Recognition of a polyketide cyclase by a nanobody

The target is a polyketide cyclase from an unclassified Rhizobacter, or possibly one domain of that protein. The site consists mainly of β-strands and adjoining loops, where acidic side chains and exposed backbone lie beside hydrophobic patches.

Target sequence: MLQDVRIVTTSIAVPWQVVYEFARQPSLLPQWASGLAAGIVEEDGRWFGDSPMGRVQIEMAPDNPYGVLDHDVTLPDGTVFSNPMRAVANGDGCELSFTVFRADGVDSAQFEKDCAHVAGDLQALKRLMESRAHR

Starting nanobody (VHH) sequence: QVQLQESGGGLVQAGGSLRLSCAASGRTFGIYTMAWFRQTPGKEREFVAAIILRSGNTLYADSVKGRLTISRGNAKNTVSLQMNVLKPDDTAVYYCAANGANSYKGYAYWGQGTQVTVSS

Structure prediction before any mutation:
Amino acid sequence: MLQDVRIVTTSIAVPWQVVYEFARQPSLLPQWASGLAAGIVEEDGRWFGDSPMGRVQIEMAPDNPYGVLDHDVTLPDGTVFSNPMRAVANGDGCELSFTVFRADGVDSAQFEKDCAHVAGDLQALKRLMESRAHR
Amino acid sequence: QVQLQESGGGLVQAGGSLRLSCAASGRTFGIYTMAWFRQTPGKEREFVAAIILRSGNTLYADSVKGRLTISRGNAKNTVSLQMNVLKPDDTAVYYCAANGANSYKGYAYWGQGTQVTVSS
């Protein structure tokens, strides 16, 4: 059975490799991912953050040459939320995409809020990257 | 459409070891997490351990850290629970559970359970 889905995108006027290298680092997530603003810690090669859903484990896709920024967020009970995210070339810059699934148990109003939160986070990453590049 | 089959339960003396196994069959391609829970009579089902099948990453309840180890088994969609330094308090029915990603409805698939009894 298919879940409802939305692909949220933003264009960033910075080479995609630069955006990829920044966004793949779990330690930098608090700078743009609002759900992790309280911080993230490393324990034995695994990354953890405190969130409204409890202490979560965050796992990034392995380093790769394709701009794959997929990451899993695992709740304390082992429930996983999969977040496909990609950085690709857009001219001399970057096109980011983030696939938001409407999770089972999420109504339409909450799904719209989830998409808005992702859009806000991608805009934060865009502003961060572009401000650094203007120097 | 997913069936889970546990095996490996039994009677063991305190301090001993036991290895549980769980195999998933049916429409398994959407399974993301496999987990072990346990339940003693009169208590609610307790989370024990989980493994993310794609990555091998694991999670443990604090009460079992260091003694119980979840791992992927040799066969596809199989997980094991290695149980070491067993205590009488570990006596329970152990259930295998499985879930896909992106759900707040808890674990969707459950095995029938296997009894583990730890004698003093």

All structures and outcomes described here are computed, and none has been measured. Residues are numbered sequentially along each chain, not by an antibody scheme.

Initially, the binder's CDR1 lies against target Asp72, Gly78 and Val80, CDR2 reaches target Glu59 and Thr74, and CDR3 covers target Phe81 and the loop around Asp104. Each variant adds mutations to the working design, the best binder so far.

The first variant combines N99K and Y104G in CDR3. Binder Asn99 only grazes target Thr79, whereas Tyr104 rests against target Met53, Phe81, Ala103 and Val106. The pair is expected to reduce affinity greatly, and no reliable binding geometry emerges. Losing the ring plausibly uncovers a hydrophobic patch, although the lysine may also contribute.

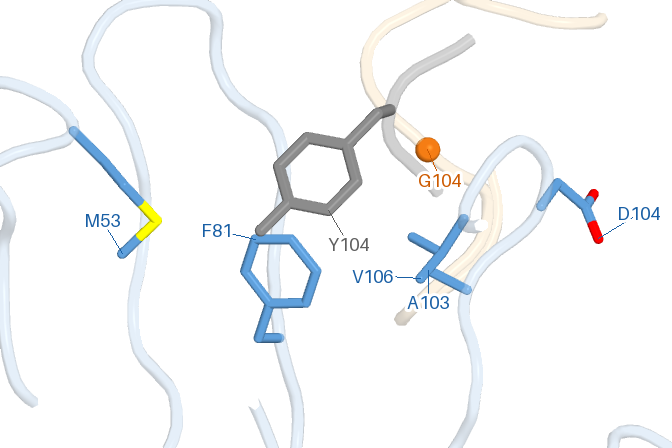
Y104G, with the old side chain in gray, the new residue in orange, and target Met53, Phe81, Ala103 and Val106 in blue. Each close-up shows one of several predicted models, with close polar atoms joined by dashes; the text follows the consensus of the predictions, so the two can differ.

Next come I52L and S103G, at binder positions that touch target Val80 and Asp104, respectively. The result is predicted to be strongly deleterious, with the nanobody's placement uncertain. Leucine's different branching may fit poorly, or glycine may loosen CDR3.

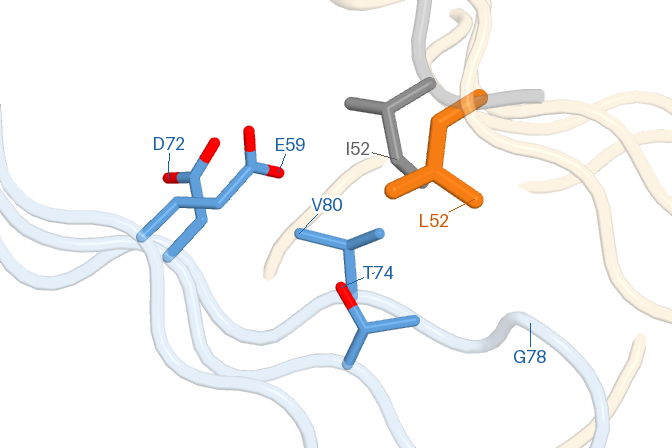
I52L near target Asp72, Thr74 and Val80.

I52V shortens the same neighbor of target Val80, while N99F and A101R enlarge residues that merely brush the target, the first at Thr79 and the second at Gln3, Val80 and Ser82. This is expected to hurt badly. No dependable complex results, perhaps because the larger side chains lack room.

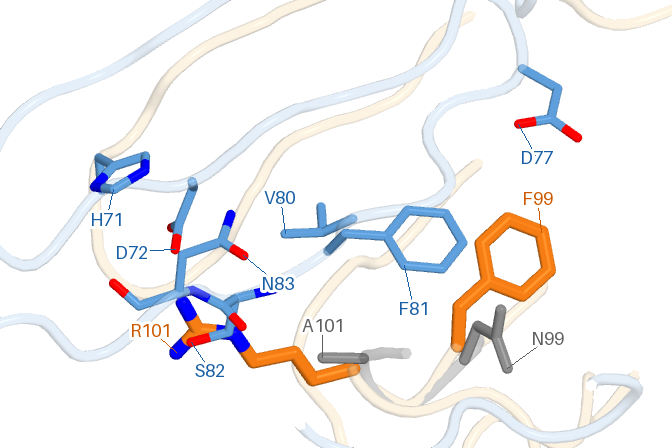
A101R and N99F, overlaid on the earlier pose, near target Asp72, Val80 and Ser82.

L59I alters the binder's contact with target Thr74, and N99Y its glancing one with Thr79. A large loss of affinity is predicted, again without a settled orientation. Bulk at position 99 is a recurring suspect, but it is not tested alone.

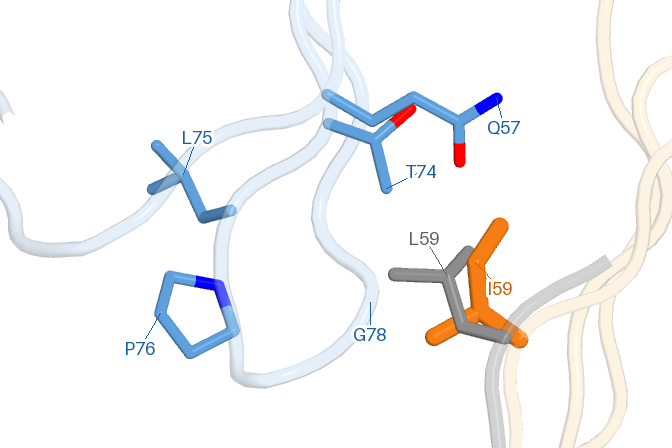
L59I near target Gln57, Thr74 and Pro76.

Another variant carries Y32L, A50T and K105Y. Binder Tyr32 hydrogen-bonds to target Asp72 and touches Val80, Ala50 skims target Gly78, and Lys105 lies against target Asp104 and Gly105. The combination is predicted to be highly deleterious. With no trustworthy structure, the cause cannot be assigned.

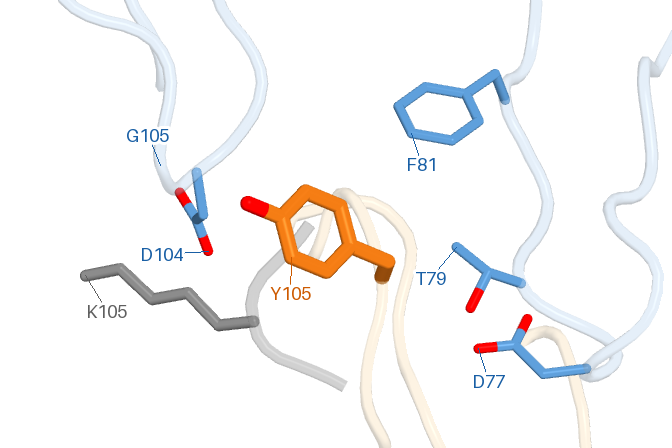
K105Y, overlaid on the earlier pose, near target Asp77, Asp104 and Gly105.

I52D and Y104H replace the binder side chains covering target Val80 and the Phe81 patch. They are expected to reduce affinity sharply, and the binding mode is unresolved. A carboxylate is costly to bury against valine, and histidine offers less nonpolar surface than tyrosine, so either could be responsible.

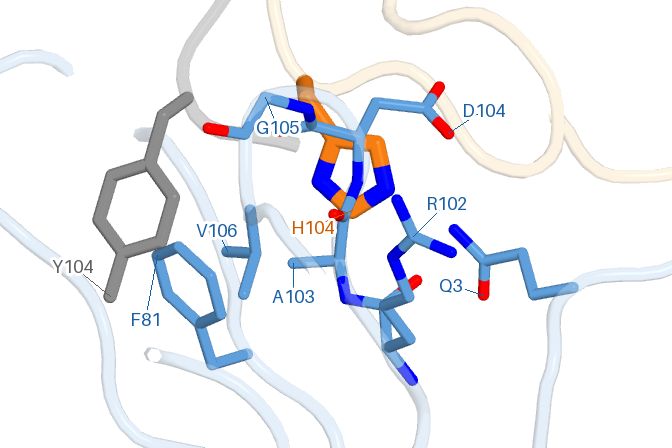
Y104H, overlaid on the earlier pose, near target Phe81, Ala103 and Val106.

I52W, again beside target Val80, is paired with N102Q. Binder Asn102 hydrogen-bonds to target Gln3 and the backbone of Val80, Ser82 and Asp104. The prediction is strongly deleterious and yields no credible arrangement. Both replacements are larger and may crowd a closely fitted surface.

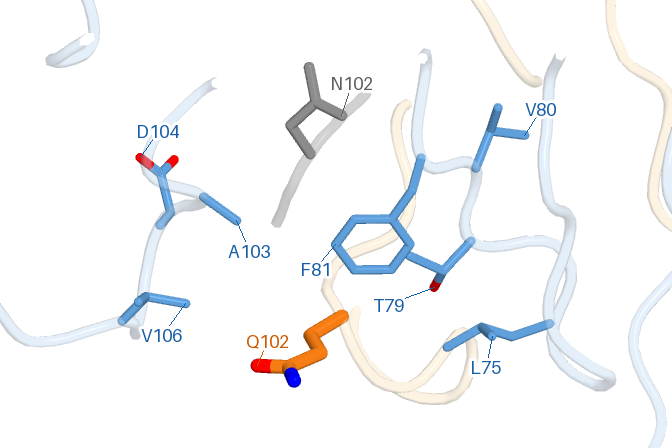
N102Q, overlaid on the earlier pose, near target Val80, Phe81 and Asp104.

Y32F, N57D and Y107A alter side chains that hydrogen-bond to target Asp72, Glu59 and the Asp77 backbone, respectively. Together they are expected to hurt severely, leaving the new contacts undefined. Beyond the removal of hydrogen-bond donors, binder Asp57 may repel target Glu59.

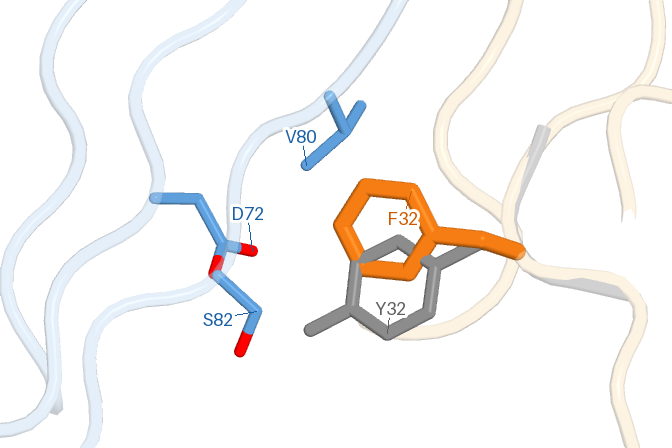
Y32F, overlaid on the earlier pose, near target Asp72, Val80 and Ser82.

I52V, L59I and Y104E revisit the binder's contacts with target Val80, Thr74 and Phe81. Predicted affinity falls steeply, and the nanobody cannot be placed with confidence. Glutamate seems ill suited to the hydrophobic patch, though both aliphatic changes could matter. The starting sequence is still the working design.

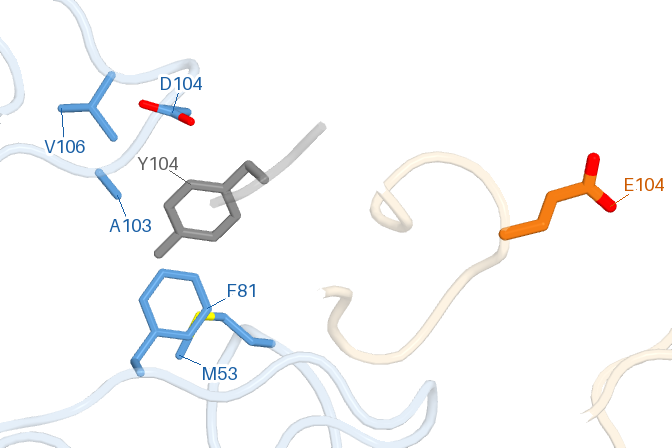
Y104E, overlaid on the earlier pose, near target Met53, Phe81 and Val106.

Y32F is then combined with S55R and N57S. Binder Tyr32 hydrogen-bonds to target Asp72, and both Ser55 and Asn57 to target Glu59. This variant is expected to enhance affinity and becomes the working design. Binder Arg55 forms a salt bridge with target Asp72 and hydrogen bonds to the backbone of Glu59 and Met60. Binder Ser57 retains the bond to Glu59, while Phe32 lies against target Val80 and Ser82. Arginine plausibly replaces the lost tyrosine hydroxyl as the partner of Asp72, although the gain belongs to the three mutations together.

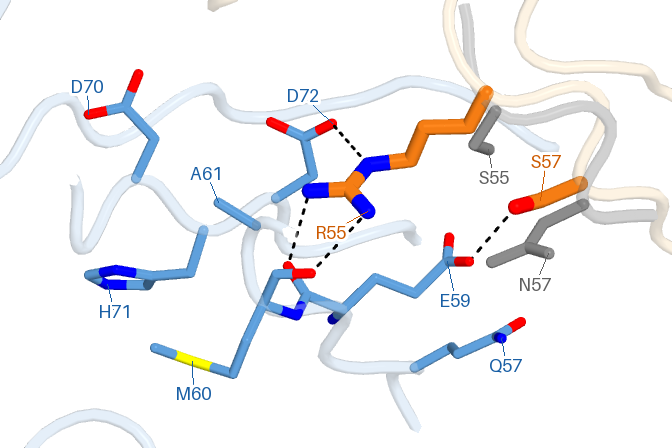
S55R and N57S near target Glu59, Met60 and Asp72.

On this background come F29D and N102H. Binder Phe29 has no persistent target contact, while Asn102 bonds to the target backbone and touches Phe101 and Ala103. The pair is predicted to be deleterious and is set aside. Binder His102 keeps the hydrogen bonds and adds packing against target Phe81 and Ser82, so the contacts do not explain the loss. Asp29 may deprive CDR1 of internal support.

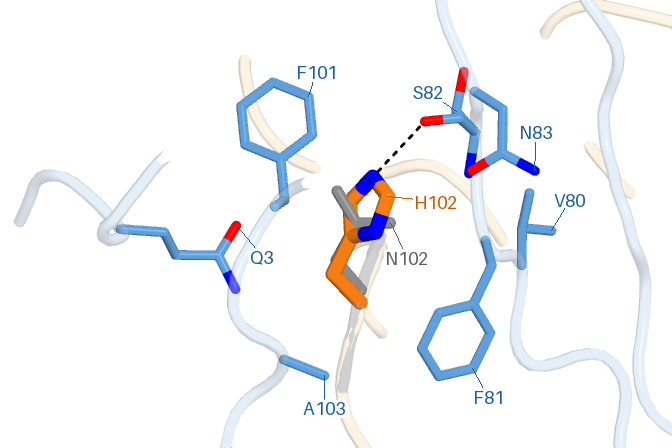
N102H near target Phe81, Ser82 and Phe101.

A50V and N102H change the same asparagine along with a binder alanine that just reaches target Asp77 and Gly78. This pairing is expected to help, and both mutations enter the working design. Binder Val50 sits against target Gly78. His102 contacts target Ser82, Pro84 and Phe101 and keeps the bonds to Gln3 and Ser82, but not those to Val80 and Asp104. Valine may fill a small gap. Since the preceding variant also has His102, the contrast suggests that Val50 helps, Asp29 hurts, or both.

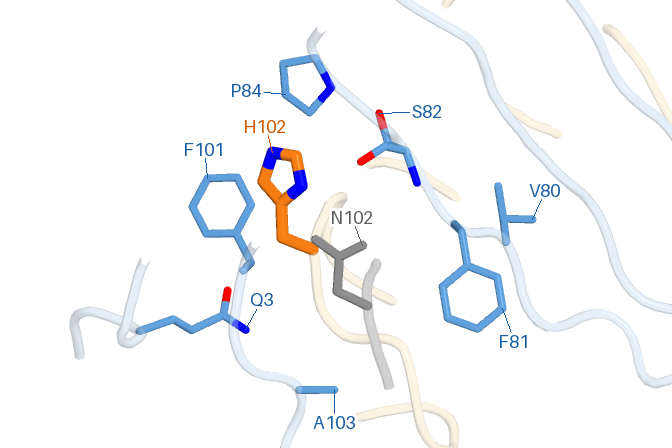
N102H near target Gln3, Ser82, Pro84 and Phe101.

G30S and G106P replace two binder glycines without lasting target contacts. They are predicted to be neutral and are not retained. Neither new residue engages the target, and a new salt bridge from binder Lys105 to target Asp77 brings no evident net benefit.

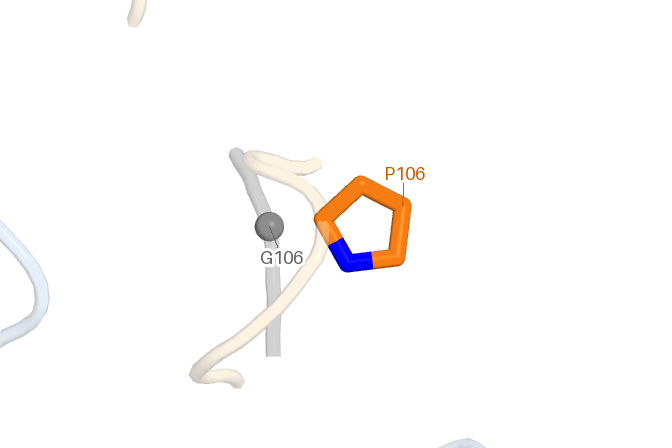
G106P, with no target residue close enough to be drawn.

T33P and Y104F follow. In the working design, Thr33 touches target Val80, and Tyr104 contacts target Phe81 and Ala103 while hydrogen-bonding to the Ser82 backbone. The variant is expected to reduce affinity greatly. Both positions keep their packing, but Phe104 cannot make the hydrogen bond, and binder Phe32 and His102 lose some contacts. The missing hydroxyl or a proline-distorted CDR1 could account for the decline.

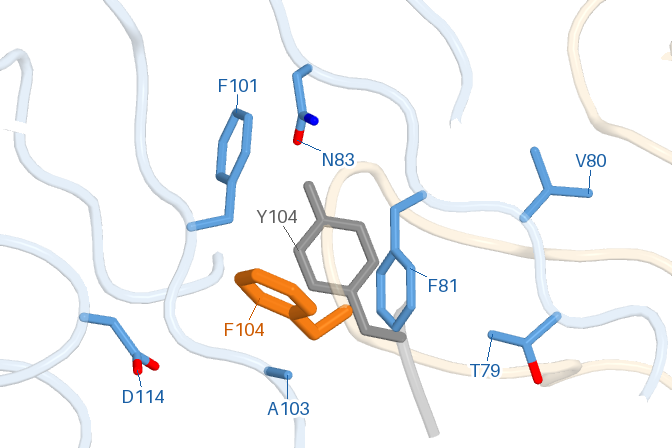
Y104F near target Phe81, Phe101 and Ala103.

R55Y replaces the binder's salt-bridge partner for target Asp72, and S57N reverts the residue bonded to target Glu59. These mutations are predicted to be highly deleterious, with no well-defined complex. Because the starting design accommodates Asn57, loss of the arginine is the likelier cause.

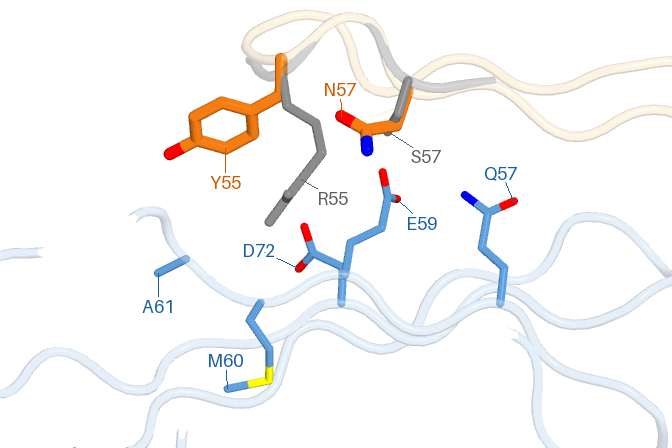
R55Y and S57N, overlaid on the earlier pose, near target Glu59, Met60 and Asp72.

T33I and Y104N change the binder residues lying against target Val80 and against Phe81 and Ala103, respectively. They are expected to hurt substantially. That packing persists, but position 104 again loses its bond to target Ser82. This suggests that tyrosine's reach and hydroxyl matter, though both variants showing this loss also replace binder Thr33.

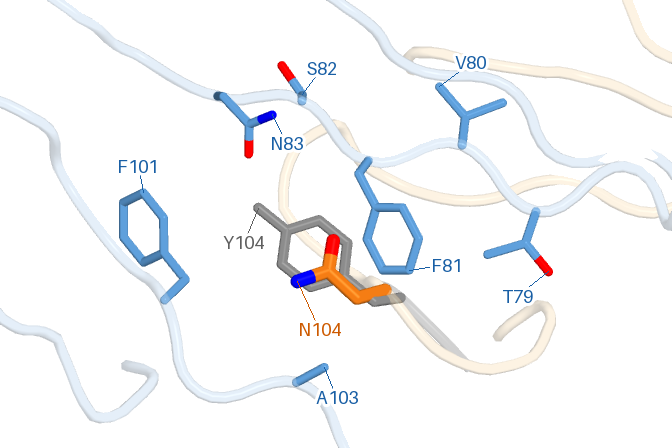
Y104N near target Phe81, Ser82 and Ala103.

The best design overall carries Y32F, A50V, S55R, N57S and N102H. It is predicted to bind better than the starting nanobody, with moderate confidence in the modelled interface.

Final sequence: QVQLQESGGGLVQAGGSLRLSCAASGRTFGIFTMAWFRQTPGKEREFVAVIILRRGSTLYADSVKGRLTISRGNAKNTVSLQMNVLKPDDTAVYYCAANGAHSYKGYAYWGQGTQVTVSS

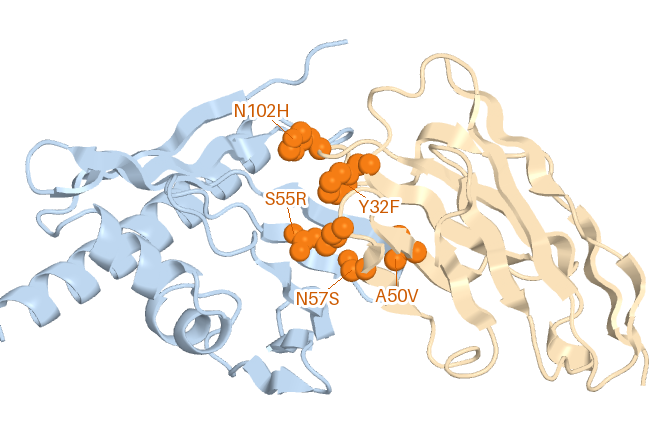
The final complex, with the target in pale blue, the binder in pale orange, and side chains that differ from the start as orange spheres.

Against this target, the predictions favor a binder that meets the acidic Glu59 and Asp72 with arginine at position 55 and a small hydrogen-bond donor at 57. They favor close, largely nonpolar packing from binder Phe32, Thr33 and Ile52 around target Val80, from Phe47 and Val50 at target Gly78, and from Leu59 at target Thr74. In CDR3, the favored combination is His102 and Tyr104, whose rings contact target Phe101 and Phe81, respectively, while bonding to the Ser82 backbone. Changes to avoid include replacing binder Ile52, Arg55 or Tyr104, enlarging position 99, putting proline or isoleucine at 33, and placing acidic residues at 29 or 57. Each of these preferences is inferred from mutations made in combination.